Reading a nanobody interface on a winged helix-turn-helix protein

A tryptophan set in a helix, with a histidine, a tyrosine and a phenylalanine along the same stretch, marks this site on a winged helix-turn-helix domain-containing protein from Nitrobacteraceae. The binder is a 126-residue nanobody, numbered sequentially rather than by an antibody scheme. Every structure here is modelled, and every verdict on binding is a prediction from those models, not a measurement.

The target sequence is: MTDHPCKGLGKAATNAFEAIAVNHQPHCSKVTLQRLLERGLIAREDRLMHFRDGLPPCRIAGYFVPLPVHYQWCTWASEQFGE

The starting nanobody is: EVQLVESGGGLVQPGGSLRLSCAASGRISSFNFVAWYRQAPGKGRELVAGITSDGQTFYADSVKGRFTISRDNAKNTLYLQMNSLRPEDTAVYYCAALEVRVRGGLGLGYRYKFYWGQGTLVTVSS

A model of the two together, with the target as the first chain:
């Protein structure tokens, strides 16, 4: 039986993780993001944001779920909701 | 509502190749996660390969380098190319789609729904 990657964390951390995993914007504090980063449940990559009105692009932080963690999450989901 | 239909399974010798297809009746691009699972006789269902909502692919360690997952959103079809097949790959292969939605109202969290195909048998035997 596979655990959710956020087992033992609170709802705010779990919701933020799930938002990032489905490519949604997380609604959480910086402390919550740092907890997820420190546990290796999410990772950071910089991205360029492009503006349509001629403003120069800016470098912003993005977050993603590392593939091994994503694999664990999908395995957990299939055990909970498959059948 | 959403229906998934697998095809392409069969009997193949070790070292051979097969390509599985999964036709979806709904829009495959609307799912947060699409994947192939397999279930060998007497074993649990195992995630083999998947495509995340942002288009990244992942694979079980046992199939890395041999299997390739892909999708064609215009044809609503998910594929699994299986090369260098081994007897251990013998299983019923299932196409799956995961819908993950924010709970309604002021709800905190996500609701999950899996859709499964009927499966297609792959047998790797000499």
């Amino acid at each position: 039986m596979t655990d959710h990657p956020c087992k033992g964390l609170g709802k705010a951390a779990t919701n933020a993780f799930e938002a990032i995993a489905v490519n949604h914007q997380p609604h959480c504090s910086k402390v919550t993001l740092q907890r997820l980063l420190e546990r290796g449940l999410i990772a950071r990559e910089d991205r360029l944001m492009h503006f349509r009105d001629g403003l120069p692009p800016c470098r912003i932080a993005g977050y993603f779920v590392p593939l091994p963690v994503h694999y664990q999450w999908c395995t957990w989901a299939s055990e909970q909701f498959g059948e | 509502e959403v229906q998934l239909v697998e095809s392409g399974g069969g009997l193949v010798q070790p070292g051979g190749s097969l390509r599985l297809s999964c036709a979806a009746s709904g829009r495959i691009s609307s799912f947060n996660f699409v994947a192939w699972y397999r279930q060998a006789p007497g074993k649990g269902r195992e995630l083999v390969a998947g495509i995340t909502s942002d288009g990244q692919t992942f694979y079980a360690d046992s199939v890395k380098g041999r299997f390739t997952i892909s999708r064609d959103n215009a044809k609503n079809t998910l594929y699994l190319q299986m090369n260098s097949l081994r007897p251990e790959d013998t299983a019923v292969y299932y196409c799956a789609a995961l819908e993950v939605r924010v709970r309604g109202g002021l709800g905190l969290g996500y609701r999950y729904k899996f859709y499964w195909g009927q499966g297609t048998l792959v047998t790797v035997s000499s």

Each round mutates the running best, initially this starting design, and is judged against it.

Does Gln56Arg, in CDR2, make this nanobody a better binder? Yes, it is predicted to. The glutamine only grazes target Leu67, whereas the arginine lies against target Phe64 and Leu67 and hydrogen bonds to the backbone of target Val65. Its long aliphatic stem and hydrogen-donating tip probably suit this mix of nonpolar side chains and accessible backbone. Arg56 joins the running best.

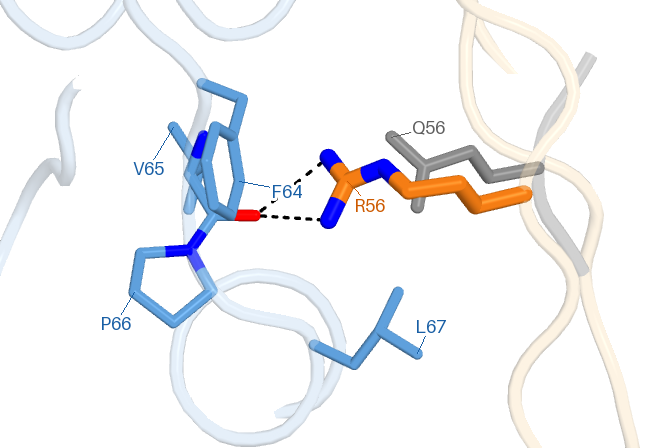
Gln56Arg is shown with target Phe64, Val65 and Leu67, with the old side chain gray, the new one orange and target residues blue. The close-ups each come from a single predicted structure, whose polar contacts are dashed; a bond that most other predictions lack is treated as absent in the text.

Would the nanobody bind better or worse after Thr52Asn, also in CDR2? Worse, by prediction. Either side chain rests against target His70, but contacts shift elsewhere. New ones include a salt bridge from binder Arg56 to target Glu45, while the binder's framework residues Tyr37 and Leu47 lose their hydrogen bonds to target Cys74 and Tyr71. The trade appears to be a poor one, and Thr52 stays.

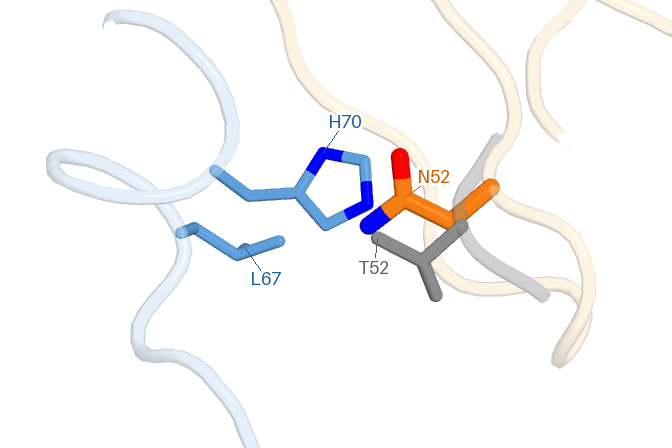
Thr52Asn is shown beside target Leu67 and His70.

Does the CDR2 variant Phe58Glu represent an improvement in binding? Yes, a predicted improvement. The phenylalanine touches target Leu67, His70 and Tyr71. The glutamate gives up Leu67 but stays against the other two, adding hydrogen bonds to His70 and the backbone of Tyr71. Aromatic as this patch is, it seems to reward a polar partner. Glu58 is carried forward with Arg56.

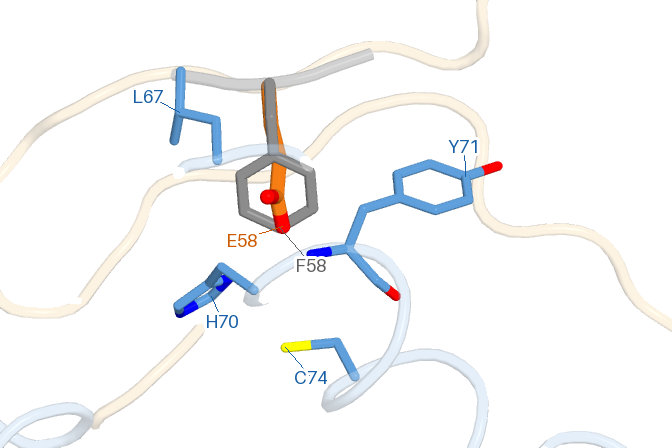
Phe58Glu is shown with target Leu67, His70, Tyr71 and Cys74.

With Val102Asp, in CDR3, does the binder become less sticky toward the target? No, it is expected to be about equally sticky. The valine just brushes target His24, and the aspartate makes no lasting contact, so there is apparently little to lose. The running best keeps Val102.

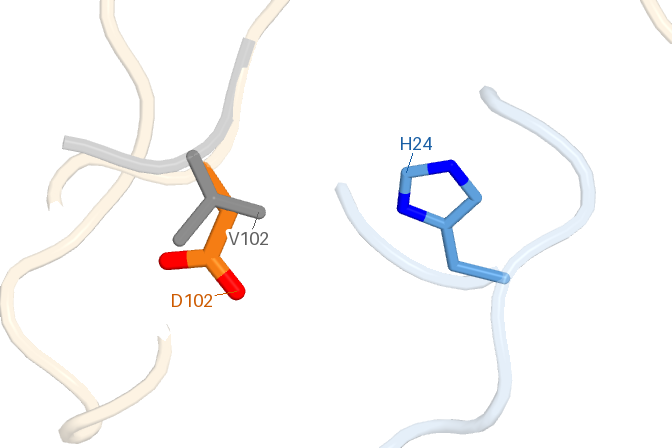
Val102Asp is shown near target His24.

What verdict does Phe33Val, in CDR1, earn? Strongly unfavourable; predicted binding falls sharply. The phenylalanine sits against target His70 and Cys74, one helical turn apart, and valine is probably too short to span them. The variant cannot be placed reliably on the target, so its contacts are unknown. Phe33 stays.

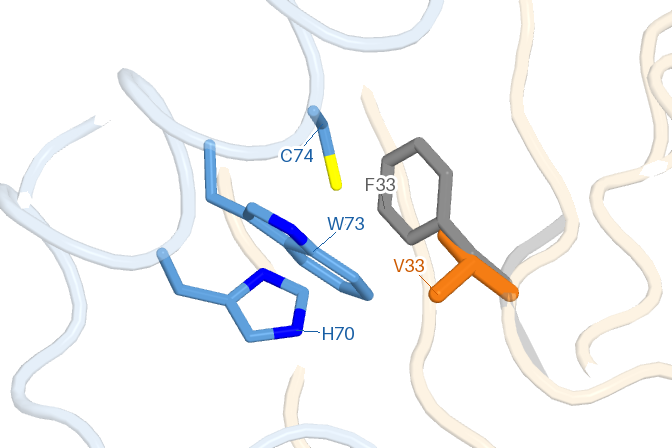
Phe33Val is shown with target His70, Trp73 and Cys74.

Does Thr52Asn, now alongside Glu58, make the binder stickier? No, it is predicted to be far less sticky. The threonine leans on target His70, while this version of the asparagine variant yields no dependable model of the complex. The penalty is larger than with Phe58, suggesting that a mutation's cost depends on its neighbours. Thr52 remains.

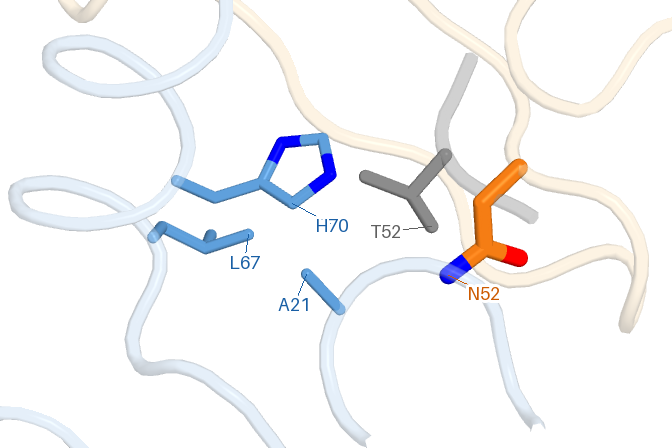
Thr52Asn is shown with target Ala21, Leu67 and His70.

Does Tyr112Phe, in CDR3, make a better binder? No, a worse one in the model. The tyrosine hydrogen bonds to target Glu18 and Trp73 and nestles against both, as well as Trp76, Ala77 and Phe81. Phenylalanine loses both bonds and the contacts with Trp76 and Ala77. Since only a hydroxyl is removed, that group probably helps seat the ring between these two helical segments. Tyr112 is kept.

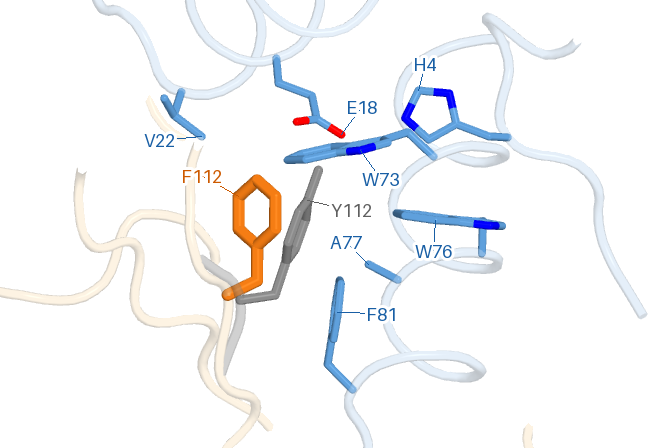
Tyr112Phe is shown among target Glu18, Trp73, Trp76, Ala77 and Phe81.

Would binding be better or worse after Glu58Trp, in CDR2? Worse, the prediction says. The tryptophan touches target Leu67 and Tyr71 but lacks the glutamate's hydrogen bonds to target His70 and Tyr71. Binder Tyr37 and Leu47 lose their hydrogen bonds to the target too. A larger ring apparently cannot make up for those polar contacts, and Glu58 stays.

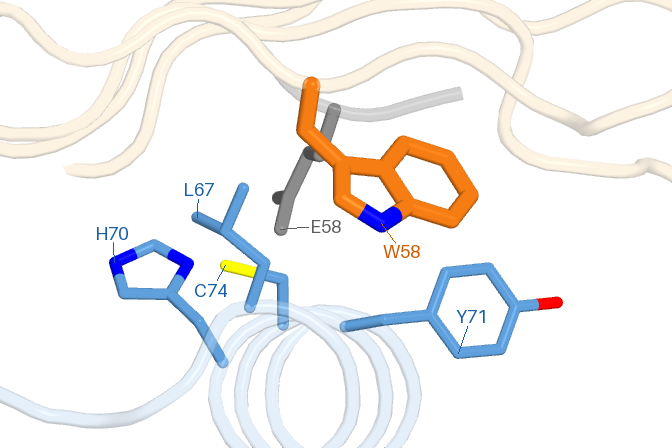
Glu58Trp is shown with target Leu67, His70, Tyr71 and Cys74.

Is the CDR3 variant Phe114Gln an improvement in binding? No, a large predicted regression. The phenylalanine covers target Ala77, Ser78, Phe81 and Gly82 at the end of a helix. A flexible, polar glutamine is probably a poor substitute for a flat ring there, although no trustworthy bound arrangement emerges to show it. Phe114 is retained.

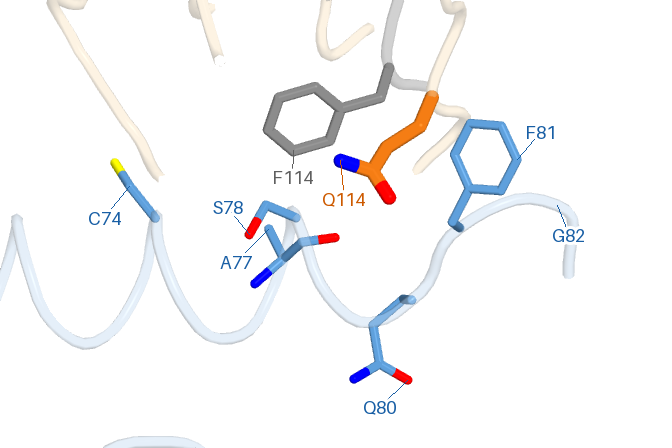
Phe114Gln is shown with target Ala77, Ser78, Phe81 and Gly82.

With Tyr112Pro, does the binder become less sticky? Yes, far less sticky by prediction. Of the tyrosine's target partners, proline keeps only Trp73 and Ala77, and it makes neither hydrogen bond. Over in CDR2, binder Ser53 and Glu58 also lose bonds to the target backbone. Removing the aromatic ring, and perhaps bending CDR3, seems to disturb the wider interface. The running best is unchanged.

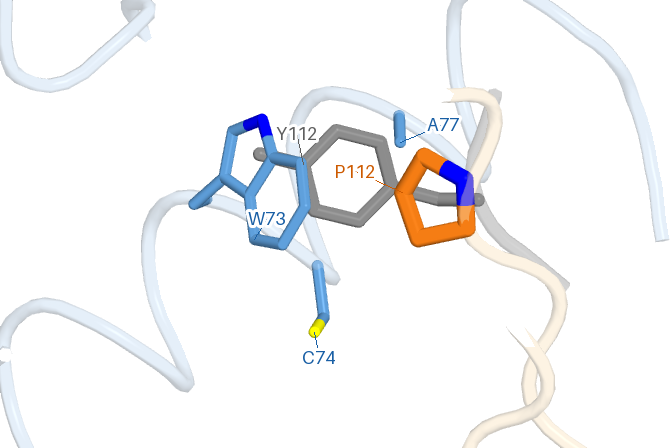
Tyr112Pro is shown with target Trp73, Cys74 and Ala77, with the old binder laid onto the new pose.

What verdict goes to Val34Leu, in CDR1? Very unfavourable; computed binding drops steeply. The valine has no steady contact with the target, and the leucine variant has no reliable placement, so contacts do not explain this result. One possibility is that the larger side chain disturbs the nanobody's own packing next to its Phe33. Val34 stays.

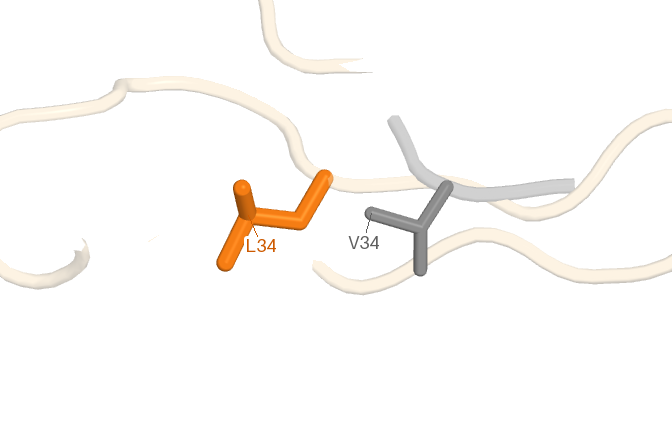
Val34Leu is shown with no target residue close enough to be drawn.

Does Arg56Ile, in CDR2, make the binder stickier? No, much less sticky, according to the prediction. Isoleucine's side chain cannot copy the arginine's hydrogen bond to target Val65 and may not reach target Phe64, and the modelled complex is uncertain. Glutamine does little here yet still permits a defined interface, so isoleucine's branched, nonpolar shape may carry a cost of its own. Arg56 remains.

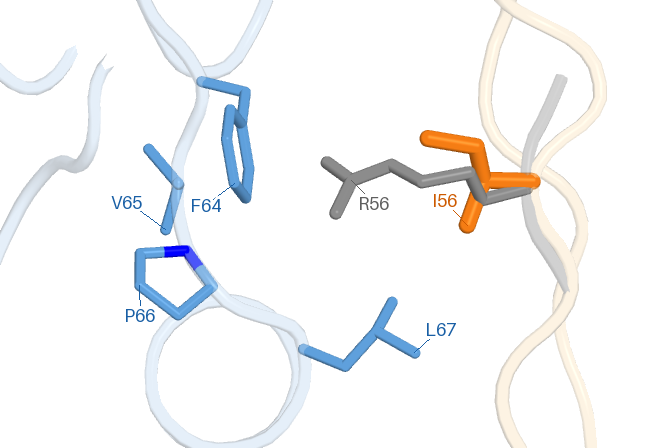
Arg56Ile is shown with target Phe64, Val65, Pro66 and Leu67.

Does Glu58Asn make a better binder? No, it is predicted to make a worse one. The asparagine touches only target Leu67, giving up the glutamate's contacts with target His70 and Tyr71, and the hydrogen bonds from binder Tyr37 and Leu47 vanish again. Polarity alone seems insufficient, and the position probably needs glutamate's reach, its charge or both. Glu58 is kept.

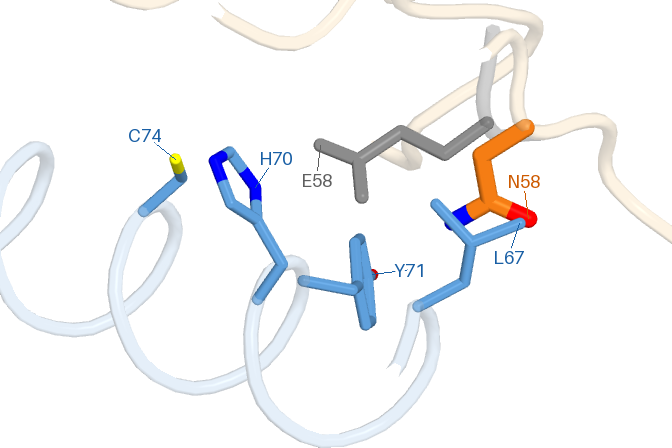
Glu58Asn is shown with target Leu67, His70, Tyr71 and Cys74.

Would the nanobody bind better or worse after Phe114Asn? Far worse, in the computed ranking. The ring that covers target Ala77, Ser78, Phe81 and Gly82 is gone, and no convincing complex is found. Two amides of different lengths now fare alike, which points to a need for nonpolar bulk. Phe114 stays.

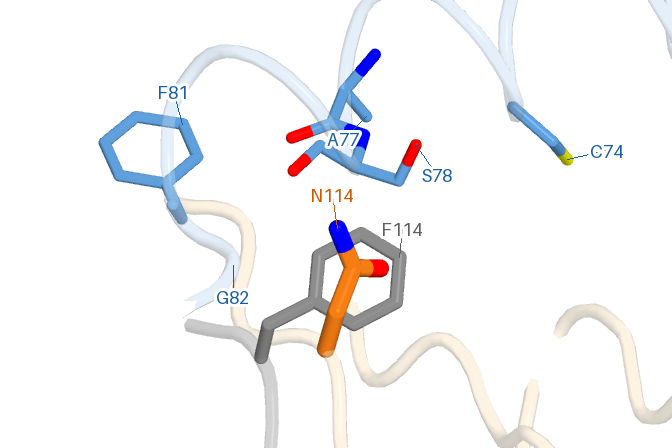
Phe114Asn is shown with target Ala77, Ser78, Phe81 and Gly82.

Does Thr52Val represent an improvement in binding? No; predicted binding is neither better nor worse. Valine meets target His70 just as threonine does, with nearly the same shape but no hydroxyl. Together with the asparagine rounds, this suggests that a compact, beta-branched shape matters more here than hydrogen bonding. The running best keeps Thr52.

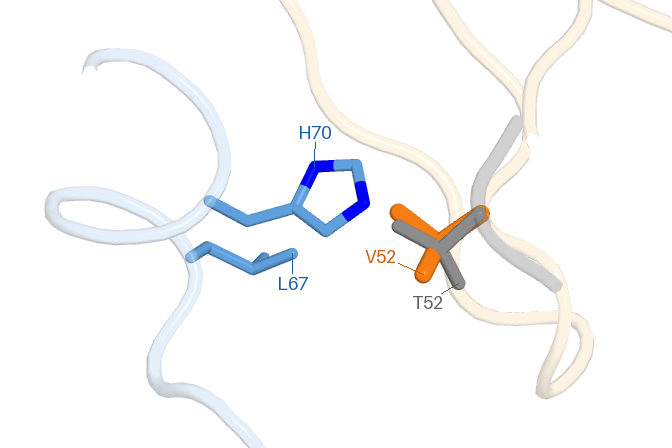
Thr52Val is shown beside target Leu67 and His70.

With Val102Pro, in CDR3, does the binder become less sticky? No, it is predicted to become stickier. Where valine only skims target His24, proline settles against it. Proline also restricts the backbone and may hold the loop in a shape that favours this contact, which aspartate does not make. Pro102 enters the running best.

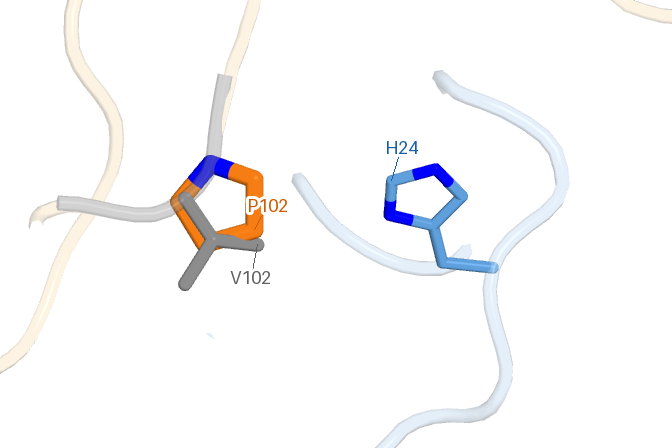
Val102Pro is shown near target His24.

The best design overall is Gln56Arg/Phe58Glu/Val102Pro, which has a confidently modelled interface and is predicted to bind far better than the start.

Its sequence is: EVQLVESGGGLVQPGGSLRLSCAASGRISSFNFVAWYRQAPGKGRELVAGITSDGRTEYADSVKGRFTISRDNAKNTLYLQMNSLRPEDTAVYYCAALEVRPRGGLGLGYRYKFYWGQGTLVTVSS

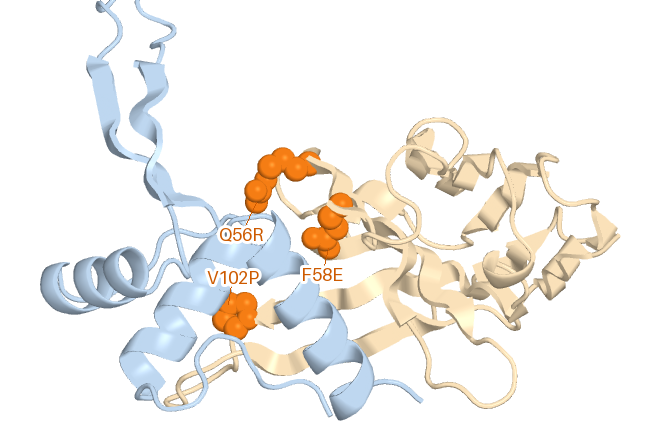
The whole final complex is shown with the target pale blue, the binder pale orange and the side chains of Gln56Arg/Phe58Glu/Val102Pro as orange spheres.

The predictions favour a binder that lays aromatic side chains along the target's helical stretch from His70 to Phe81. Binder Phe33 spans target His70 and Cys74, binder Phe114 covers the end of the helix, and binder Tyr112 adds hydrogen bonds to target Glu18 and Trp73. In CDR2 they favour long, charged side chains that both pack and hydrogen bond: arginine at 56 for target Phe64, Val65 and Leu67, and glutamate at 58 for target His70 and Tyr71. Binder position 52 suits threonine or valine, and position 102 suits a proline against target His24.

The same predictions argue against trading the binder's aromatic rings for smaller or polar side chains, or removing the hydroxyl at 112. They also disfavour asparagine at 52, isoleucine at 56, tryptophan or asparagine at 58, and leucine at 34, even though Val34 has no steady contact with the target. The framework hydrogen bonds from binder Tyr37 and Leu47 appear worth preserving, since their loss repeatedly accompanies weaker predicted binding.